The target is a lipoyl-binding domain-containing protein from Pseudoalteromonas.

Target sequence: MSSISLAPLLMLTSSHLIGNIQVTKPAEVFYYFQEDALVVEFPVKPGERVKEGQTLLKYKSDHGAQIKDVRAQEDGFVKFIMGNDELNKEVKVGSLVSIISSSKVLAVVDLHMAQYDQTQIDGSFWLCLNNEEVELTVTKFTGEHLLTTFELPSYNSQLLGLDPQQEVNFYFDKADCIKSRGINIAEHK

Starting minibinder: SDEIMDEVKGIAGDEGLFSRQTKSYLRALKRYVEIYADDEEENFDDDDREAVDEVLDRIDEALRR

Here is the predicted structure of the unmutated complex.
């Protein structure tokens, strides 16, 4: 004798999570000249990924011949850098140099449906949208919410435009995540 | 949790940060911090509570702009 299992009614419990996600927009760091300066070089461009310590702009102080750097204080993307029309021009203290948009974002996942094995939830999982895939690291599980963080794949990531009211799937396996996008993925053997 | 509290305390120390951010960012951050705080409040010391309260108050002030 066999009985009808509740497993078909909970088929989403073993391979992925379903929920809504609310992604924080990247924090922005503003860089200003701390002294009157002569701008001499722009080694970065808008949209470019930068690392902590990377030079955003080179300048000479009003009173010296020494070249100084404005350096990124964290990893991120160049949202703004002053343009070519400021090259070799004097700028006043307090002028805006650059805006760096953080590449690390926080996200709240609102889980729908009955929860799965807690050991699966304590790790990480994947979200895929179009040609982008990201690994969300779980920093806290509260029973109904996952507090997570992830690295944006690009400045203009489509993940920043996710509607927090839209239900999405999250996958424990990257391959399953990529397959879920409907991209031409090799069929089973 | 200590990683999230470190972030909260760093955010609380940056005067003017919230006035430069979009309301969408502020709402998302507020919700994140509130969920964290609701889950961890019995483990907070006085400094932790003060940092969370300050961040949430600053976010609310910025949302009213």
């Amino acid at each position: 004798m066999s009985s009808i299992s509740l497993a078909p009614l909970l088929m989403l419990t073993s391979s992925h999570l379903i929920g809504n996600i609310q992604v924080t927009k990247p924090a922005e760091v503003f860089y200003y000249f701390q002294e009157d300066a002569l701008v001499v070089e722009f080694p970065v461009k808008p949209g470019e990924r930068v690392k902590e310590g990377q030079t955003l702009l080179k300048y000479k102080s009003d009173h010296g011949a020494q070249i100084k750097d404005v350096r990124a204080q964290e990893d991120g993307f160049v949202k703004f850098i002053m343009g070519n029309d400021e090259l070799n021009k004097e700028v006043k203290v307090g002028s805006l140099v650059s805006i760096i948009s953080s590449s690390k974002v926080l996200a709240v996942v609102d889980l729908h449906m009955a929860q799965y094995d807690q050991t699966q939830i304590d790790g990480s999982f994947w979200l895929c949208l179009n040609n982008e895939e990201v690994e969300l690291t779980v920093t806290k599980f509260t029973g109904e919410h996952l507090l997570t963080t992830f690295e944006l794949p690009s400045y203009n990531s489509q993940l920043l435009g996710l509607d927090p009211q839209q239900e999405v799937n999250f996958y424990f396996d990257k391959a399953d995540c990529i397959k879920s996008r409907g991209i031409n993925i090799a069929e089973h053997k | 949790s200590d990683e999230i509290m470190d972030e909260v305390k760093g955010i609380a120390g940056d005067e003017g940060l919230f006035s430069r951010q979009t309301k969408s960012y502020l709402r998302a951050l507020k919700r994140y911090v509130e969920i964290y705080a609701d889950d961890e409040e019995e483990n907070f010391d006085d400094d932790d509570r003060e940092a969370v309260d300050e961040v949430l108050d600053r976010i609310d002030e910025a949302l009213r702009r």

None of these binders has been made or tested; all structures and binding effects are predictions.

The Tyr25Leu mutant is a far weaker predicted hit than the starting design. Tyr25, in binder helix 3, lies against the target's Thr24, Lys25, Pro26 and Ala27, while the leucine version cannot be placed reliably. Perhaps this target loop prefers a side chain with a polar group, which leucine lacks.

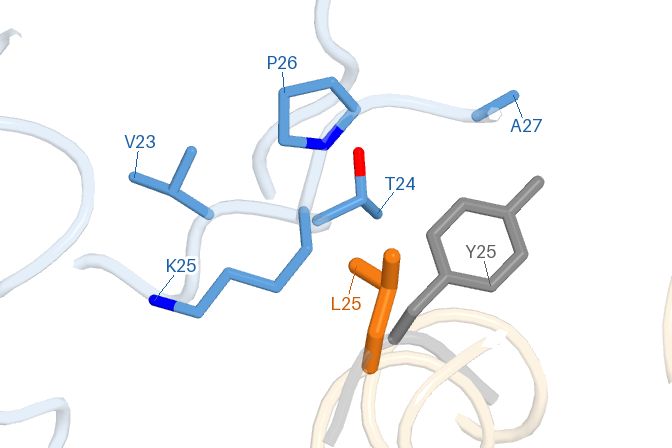
Tyr25Leu is overlaid on the earlier pose beside target Thr24 to Ala27, with the old side chain gray, the new one orange and target residues blue. Only one of the repeated predictions is pictured each time, with dashes for its possible hydrogen bonds; the text goes by what most predictions agree on, which may be fewer bonds.

The binder bearing Ile4Thr/Arg31Asn is predicted to engage less tightly than the running best, still the starting design. Ile4 in helix 1 touches target Thr139, and Arg31 in helix 3 hydrogen-bonds to target Gln22 and pairs with Asp110. The mutant has no dependable pose; losing either the hydrophobic contact or the charge could be responsible.

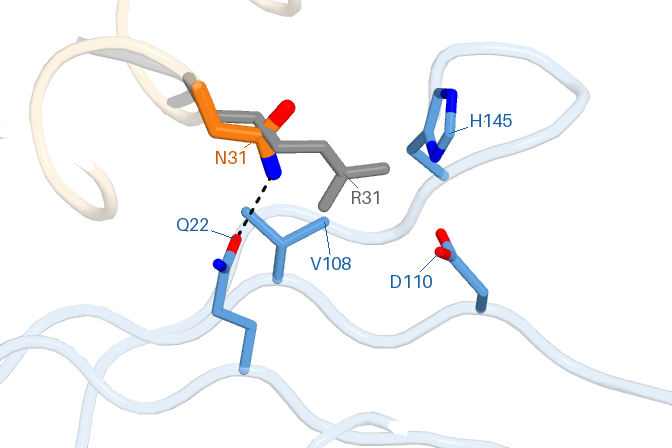
Arg31Asn is shown near target Gln22, Val108, Asp110 and His145.

The computed outcome of Tyr25Gln is an improvement, making it the running best. Gln25 keeps only target Lys25 from the tyrosine's contacts, but binder Arg20 gains a salt bridge to target Glu28, and binder Gln21 settles against Lys25. A slimmer, polar side chain may let its neighbours sit better.

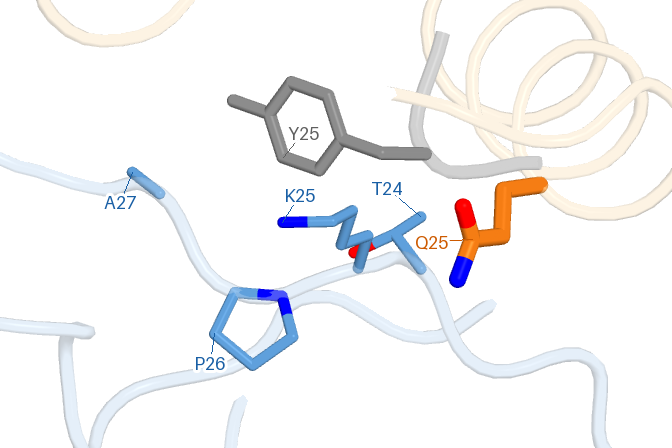
Tyr25Gln is shown beside target Thr24, Lys25, Pro26 and Ala27.

I'd call Glu7Phe/Gln21Tyr a winner for predicted binding, and both mutations carry forward. Position 7 in helix 1 trades a salt bridge with target Lys104 for packing against Leu106, while loop position 21 touches target Lys25 either way. Covering a leucine with an aromatic ring is a plausible gain, though neither mutation is isolated here.

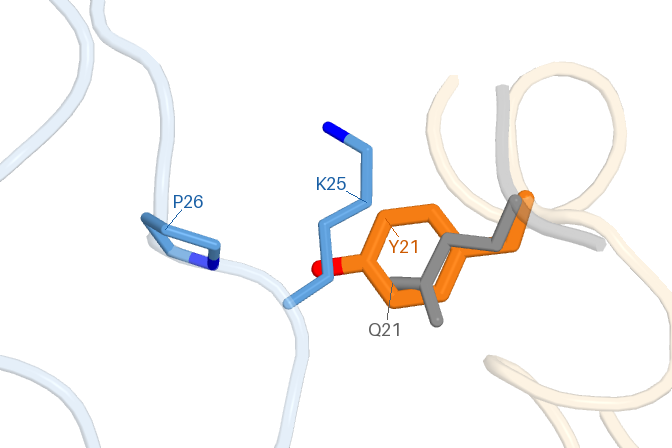
Gln21Tyr is shown next to target Lys25 and Pro26.

Computed against the running best, Arg20Lys/Arg31Phe/Ile35Val is strongly negative for binding, with no trustworthy pose. Arg20 in helix 2 normally meets target Glu28 and Phe30, Arg31 pairs with target Asp110, and Ile35 in helix 3 nestles against target Val108, His145 and Leu147. Lysine keeps the charge, but phenylalanine cannot form a salt bridge and valine fills less space, so several losses may add up.

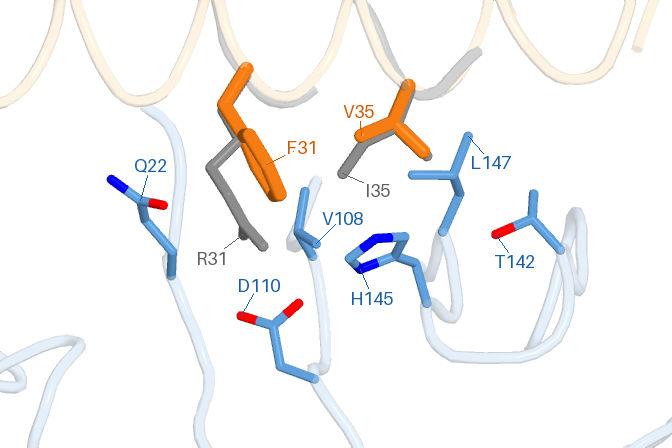
Arg31Phe and Ile35Val are overlaid on the earlier pose near target Val108, Asp110, His145 and Leu147.

The Arg31Met/Glu40Tyr mutant is one to drop, since it is expected to bind far worse. These helix 3 positions form salt bridges with target Asp110 and Lys140, respectively, and both become uncharged. That is a likely cause, although the new contacts are too uncertain to read.

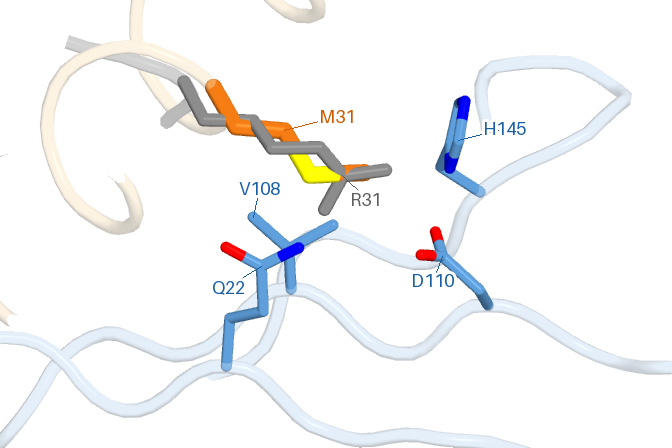
Arg31Met is shown with target Gln22, Val108, Asp110 and His145.

The binder with Tyr21Leu/Glu40Phe is a much weaker predicted hit than the running best. Tyr21 rests on target Lys25 and Glu40 pairs with target Lys140, whereas the mutant finds no convincing placement. I suspect that purely hydrophobic side chains make poor partners for these lysines.

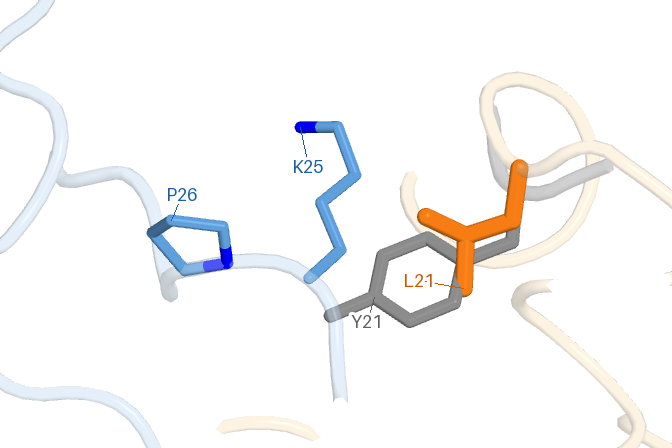
Tyr21Leu is shown beside target Lys25 and Pro26.

The binder bearing Ala28Val is modelled to engage about as tightly as the running best, so alanine stays. Either residue at this helix 3 position touches target Gln22 and Thr24. There seems to be room for the extra methyl groups, but they reach no new partner.

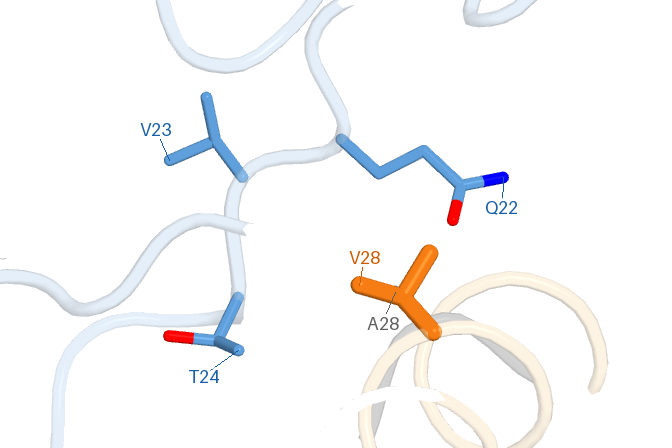
Ala28Val is shown against target Gln22, Val23 and Thr24.

The predicted outcome of Glu3Arg/Arg31Glu/Ile35Arg is a large loss, leaving the binding mode unresolved. Glu3 in helix 1 pairs with target Lys104, and Arg31 with target Asp110, so these reversals would bring like charges together. Arg35 would also put a charge where isoleucine covers target Val108 and Leu147. Any of these could hurt.

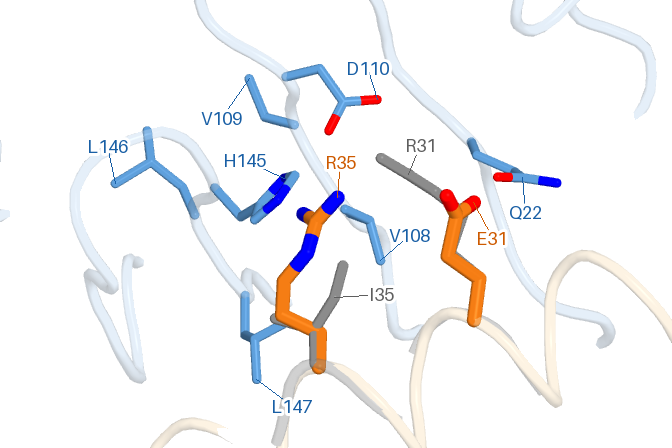
Ile35Arg and Arg31Glu are overlaid on the earlier pose near target Val108, Asp110, His145 and Leu147.

I'd call Glu15Lys/Tyr21Gln/Gln25Tyr a loser for predicted binding. Loop position 15 has no lasting target contact either way, Gln21 leaves target Lys25 and only grazes Pro26 and Glu28, and Tyr25 spreads over target Thr24, Lys25 and Ala27. Binder Ile4 also reaches target Leu147, and binder Tyr32 hydrogen-bonds to target Thr139. These added contacts don't explain the loss, though it agrees with the earlier preference for Gln25.

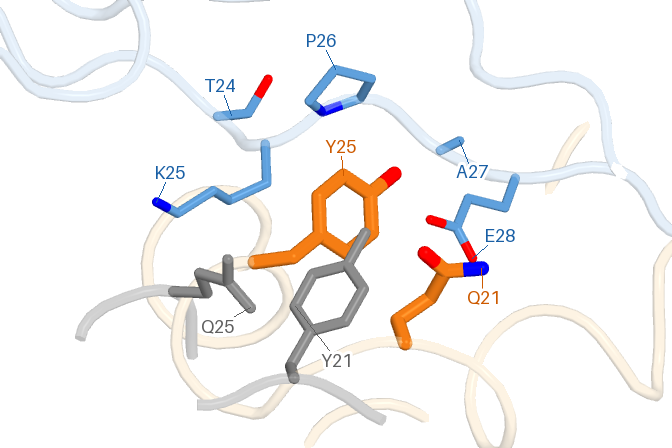
Gln25Tyr and Tyr21Gln are shown along target Thr24 to Glu28.

Against the running best, Arg20Phe/Tyr36Glu computes as strongly negative for binding, and no clear pose emerges. Phenylalanine cannot keep Arg20's salt bridge to target Glu28. Tyr36 in helix 3 lies on target Lys140 and Leu147; glutamate might suit the lysine, but probably covers the leucine poorly.

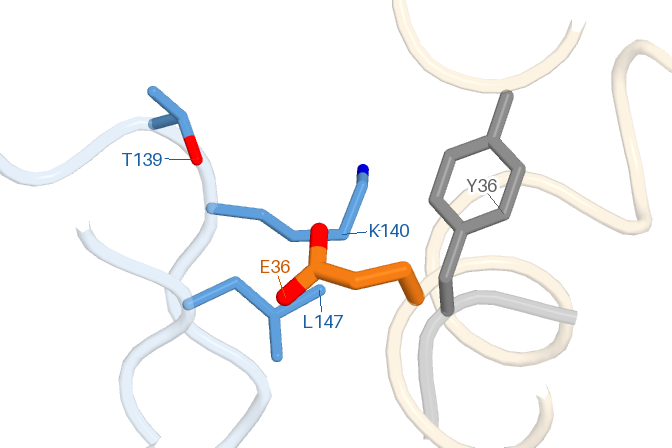
Tyr36Glu is overlaid on the earlier pose by target Thr139, Lys140 and Leu147.

The Arg20Glu/Tyr32Arg mutant is a drop, with far worse predicted binding and no reliable placement. Glu20 would face target Glu28, turning attraction into repulsion. Tyr32 in helix 3 covers target Thr24, Leu106, Ala107, Val108 and Leu147, a mostly hydrophobic patch that presumably resists a charged arginine.

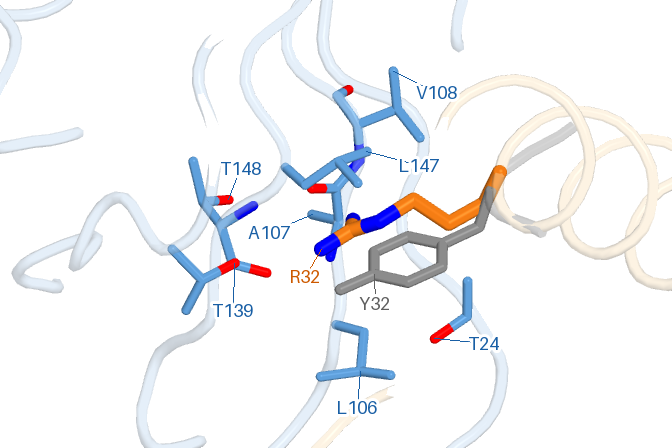
Tyr32Arg is overlaid on the earlier pose near target Leu106, Ala107, Val108 and Leu147.

The binder with Ile35Leu is a weaker predicted hit than the running best. Leucine touches the same target Val108, His145 and Leu147, but binder Arg31 gains a hydrogen bond to His145 while binder Arg20 loses its bridge to target Glu28. My reading is that the different branching shifts how the binder sits.

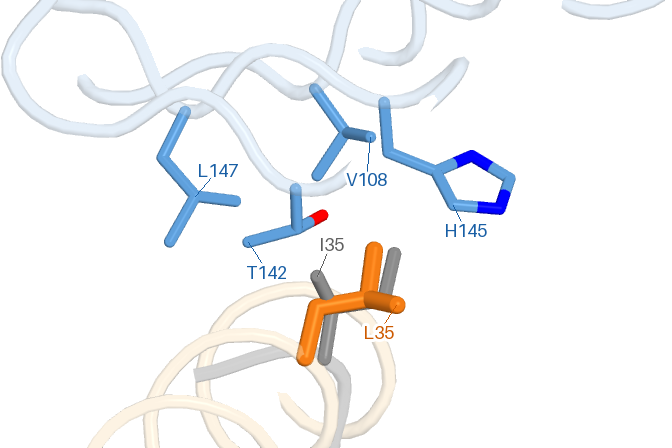
Ile35Leu is shown among target Val108, Thr142, His145 and Leu147.

The binder bearing Arg20Met/Tyr32Pro/Glu40Tyr is expected to engage far less tightly than the running best. It gives up the charges that pair with target Glu28 and Lys140, along with the ring covering the hydrophobic patch. Proline may also distort helix 3, but there is no credible pose to inspect.

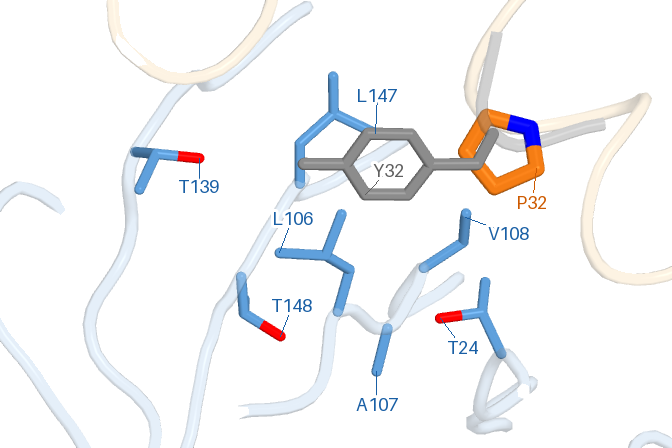
Tyr32Pro is overlaid on the earlier pose near target Leu106, Ala107, Val108 and Leu147.

The modelled outcome of Gly10Lys/Tyr21Gln/Glu34Ser is an improvement, and this mutant becomes the running best. Lys10 in helix 1 forms a salt bridge with target Glu74, where glycine has no stable contact. Position 21 still touches target Lys25, and position 34 has no consistent partner before or after. The new bridge is the tempting explanation, and replacing glycine may steady the helix, but the three mutations can't be separated.

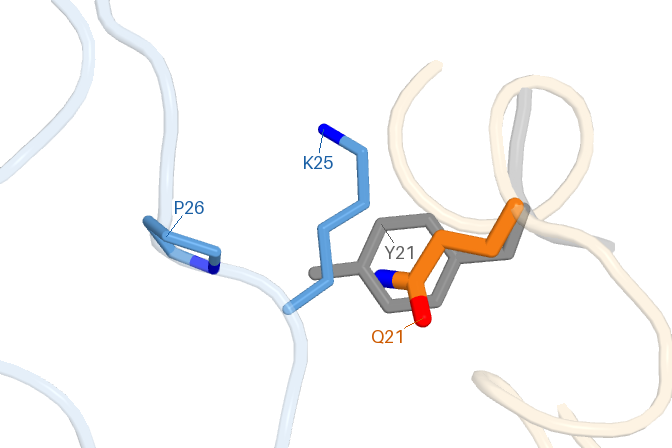
Tyr21Gln is shown next to target Lys25 and Pro26.

I'd call Leu17Phe/Gln25Tyr a heavy loser for predicted binding. Leu17 in helix 2 has no persistent target contact, whereas Phe17 reaches target Ala27. Tyr25 touches target Thr24 as well as Lys25, and binder Tyr32 gains a hydrogen bond to the backbone of target Thr148. The contacts alone don't account for the loss; the rings may crowd the target loop.

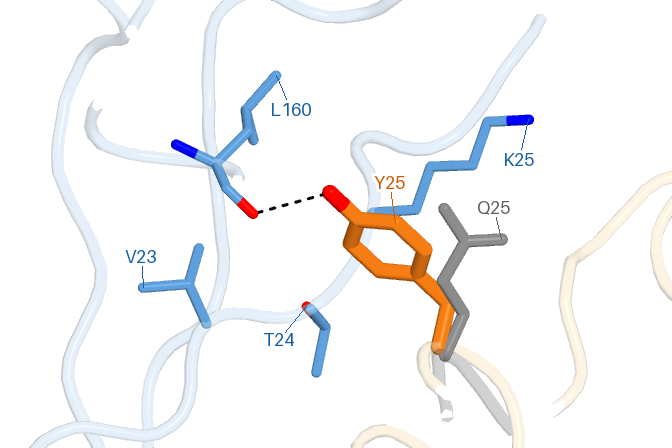
Gln25Tyr is shown with target Val23, Thr24, Lys25 and Leu160.

Computed against the running best, Leu17Phe/Ala28Val is strongly negative for binding. Phe17 again reaches target Ala27, and Val28 keeps alanine's partners, target Gln22 and Thr24. Binder Arg20 and Tyr32 gain backbone-mediated hydrogen bonds to target Lys25 and Thr148, respectively, but binder Tyr36 comes off target Lys140. Since Ala28Val alone is neutral in an earlier background, Phe17 is the likelier culprit.

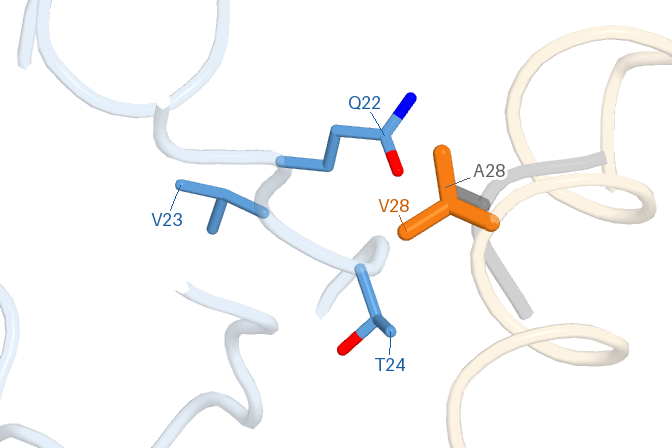
Ala28Val is shown beside target Gln22, Val23 and Thr24.

The best design overall carries Glu7Phe/Gly10Lys/Tyr25Gln/Glu34Ser, with position 21 back at its original glutamine. It has a confidently modelled interface and is predicted to bind far better than the start.

Final sequence: SDEIMDFVKKIAGDEGLFSRQTKSQLRALKRYVSIYADDEEENFDDDDREAVDEVLDRIDEALRR

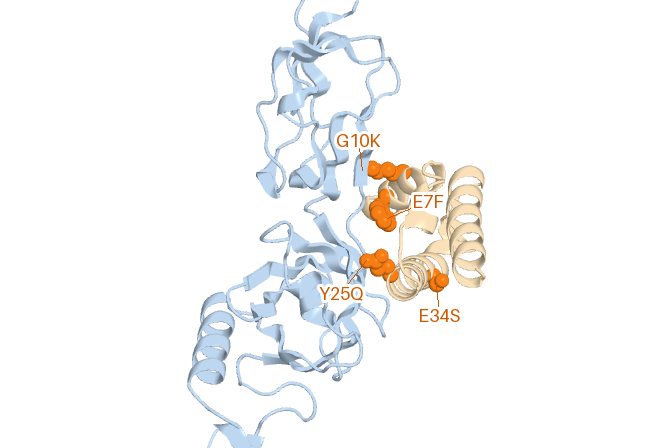
The whole final complex is shown with the target pale blue, the binder pale orange and the side chains that differ from the start as orange spheres.

The predictions favor a binder that covers the target's Leu106, Val108 and Leu147 patch with aromatic and aliphatic side chains: Tyr32, Ile35 and Tyr36 from helix 3, joined by Ile4 and Phe7 from helix 1. Shape counts at position 35, where isoleucine beats leucine, while position 28 accepts alanine or valine.

Around that patch they favor complementary charges, pairing binder Glu3 with target Lys104, Lys10 with target Glu74, Arg20 with target Glu28, Arg31 with target Asp110, and Asp39 and Glu40 with target Lys140. Beside target Lys25, glutamine is the best residue tried at binder position 25.

They argue against leucine or tyrosine at binder position 25, phenylalanine at 17, removing or reversing the charges at 20, 31 and 40, and putting charge or proline into the hydrophobic face. Most of those warnings rest on combined mutations, so each position's share remains uncertain.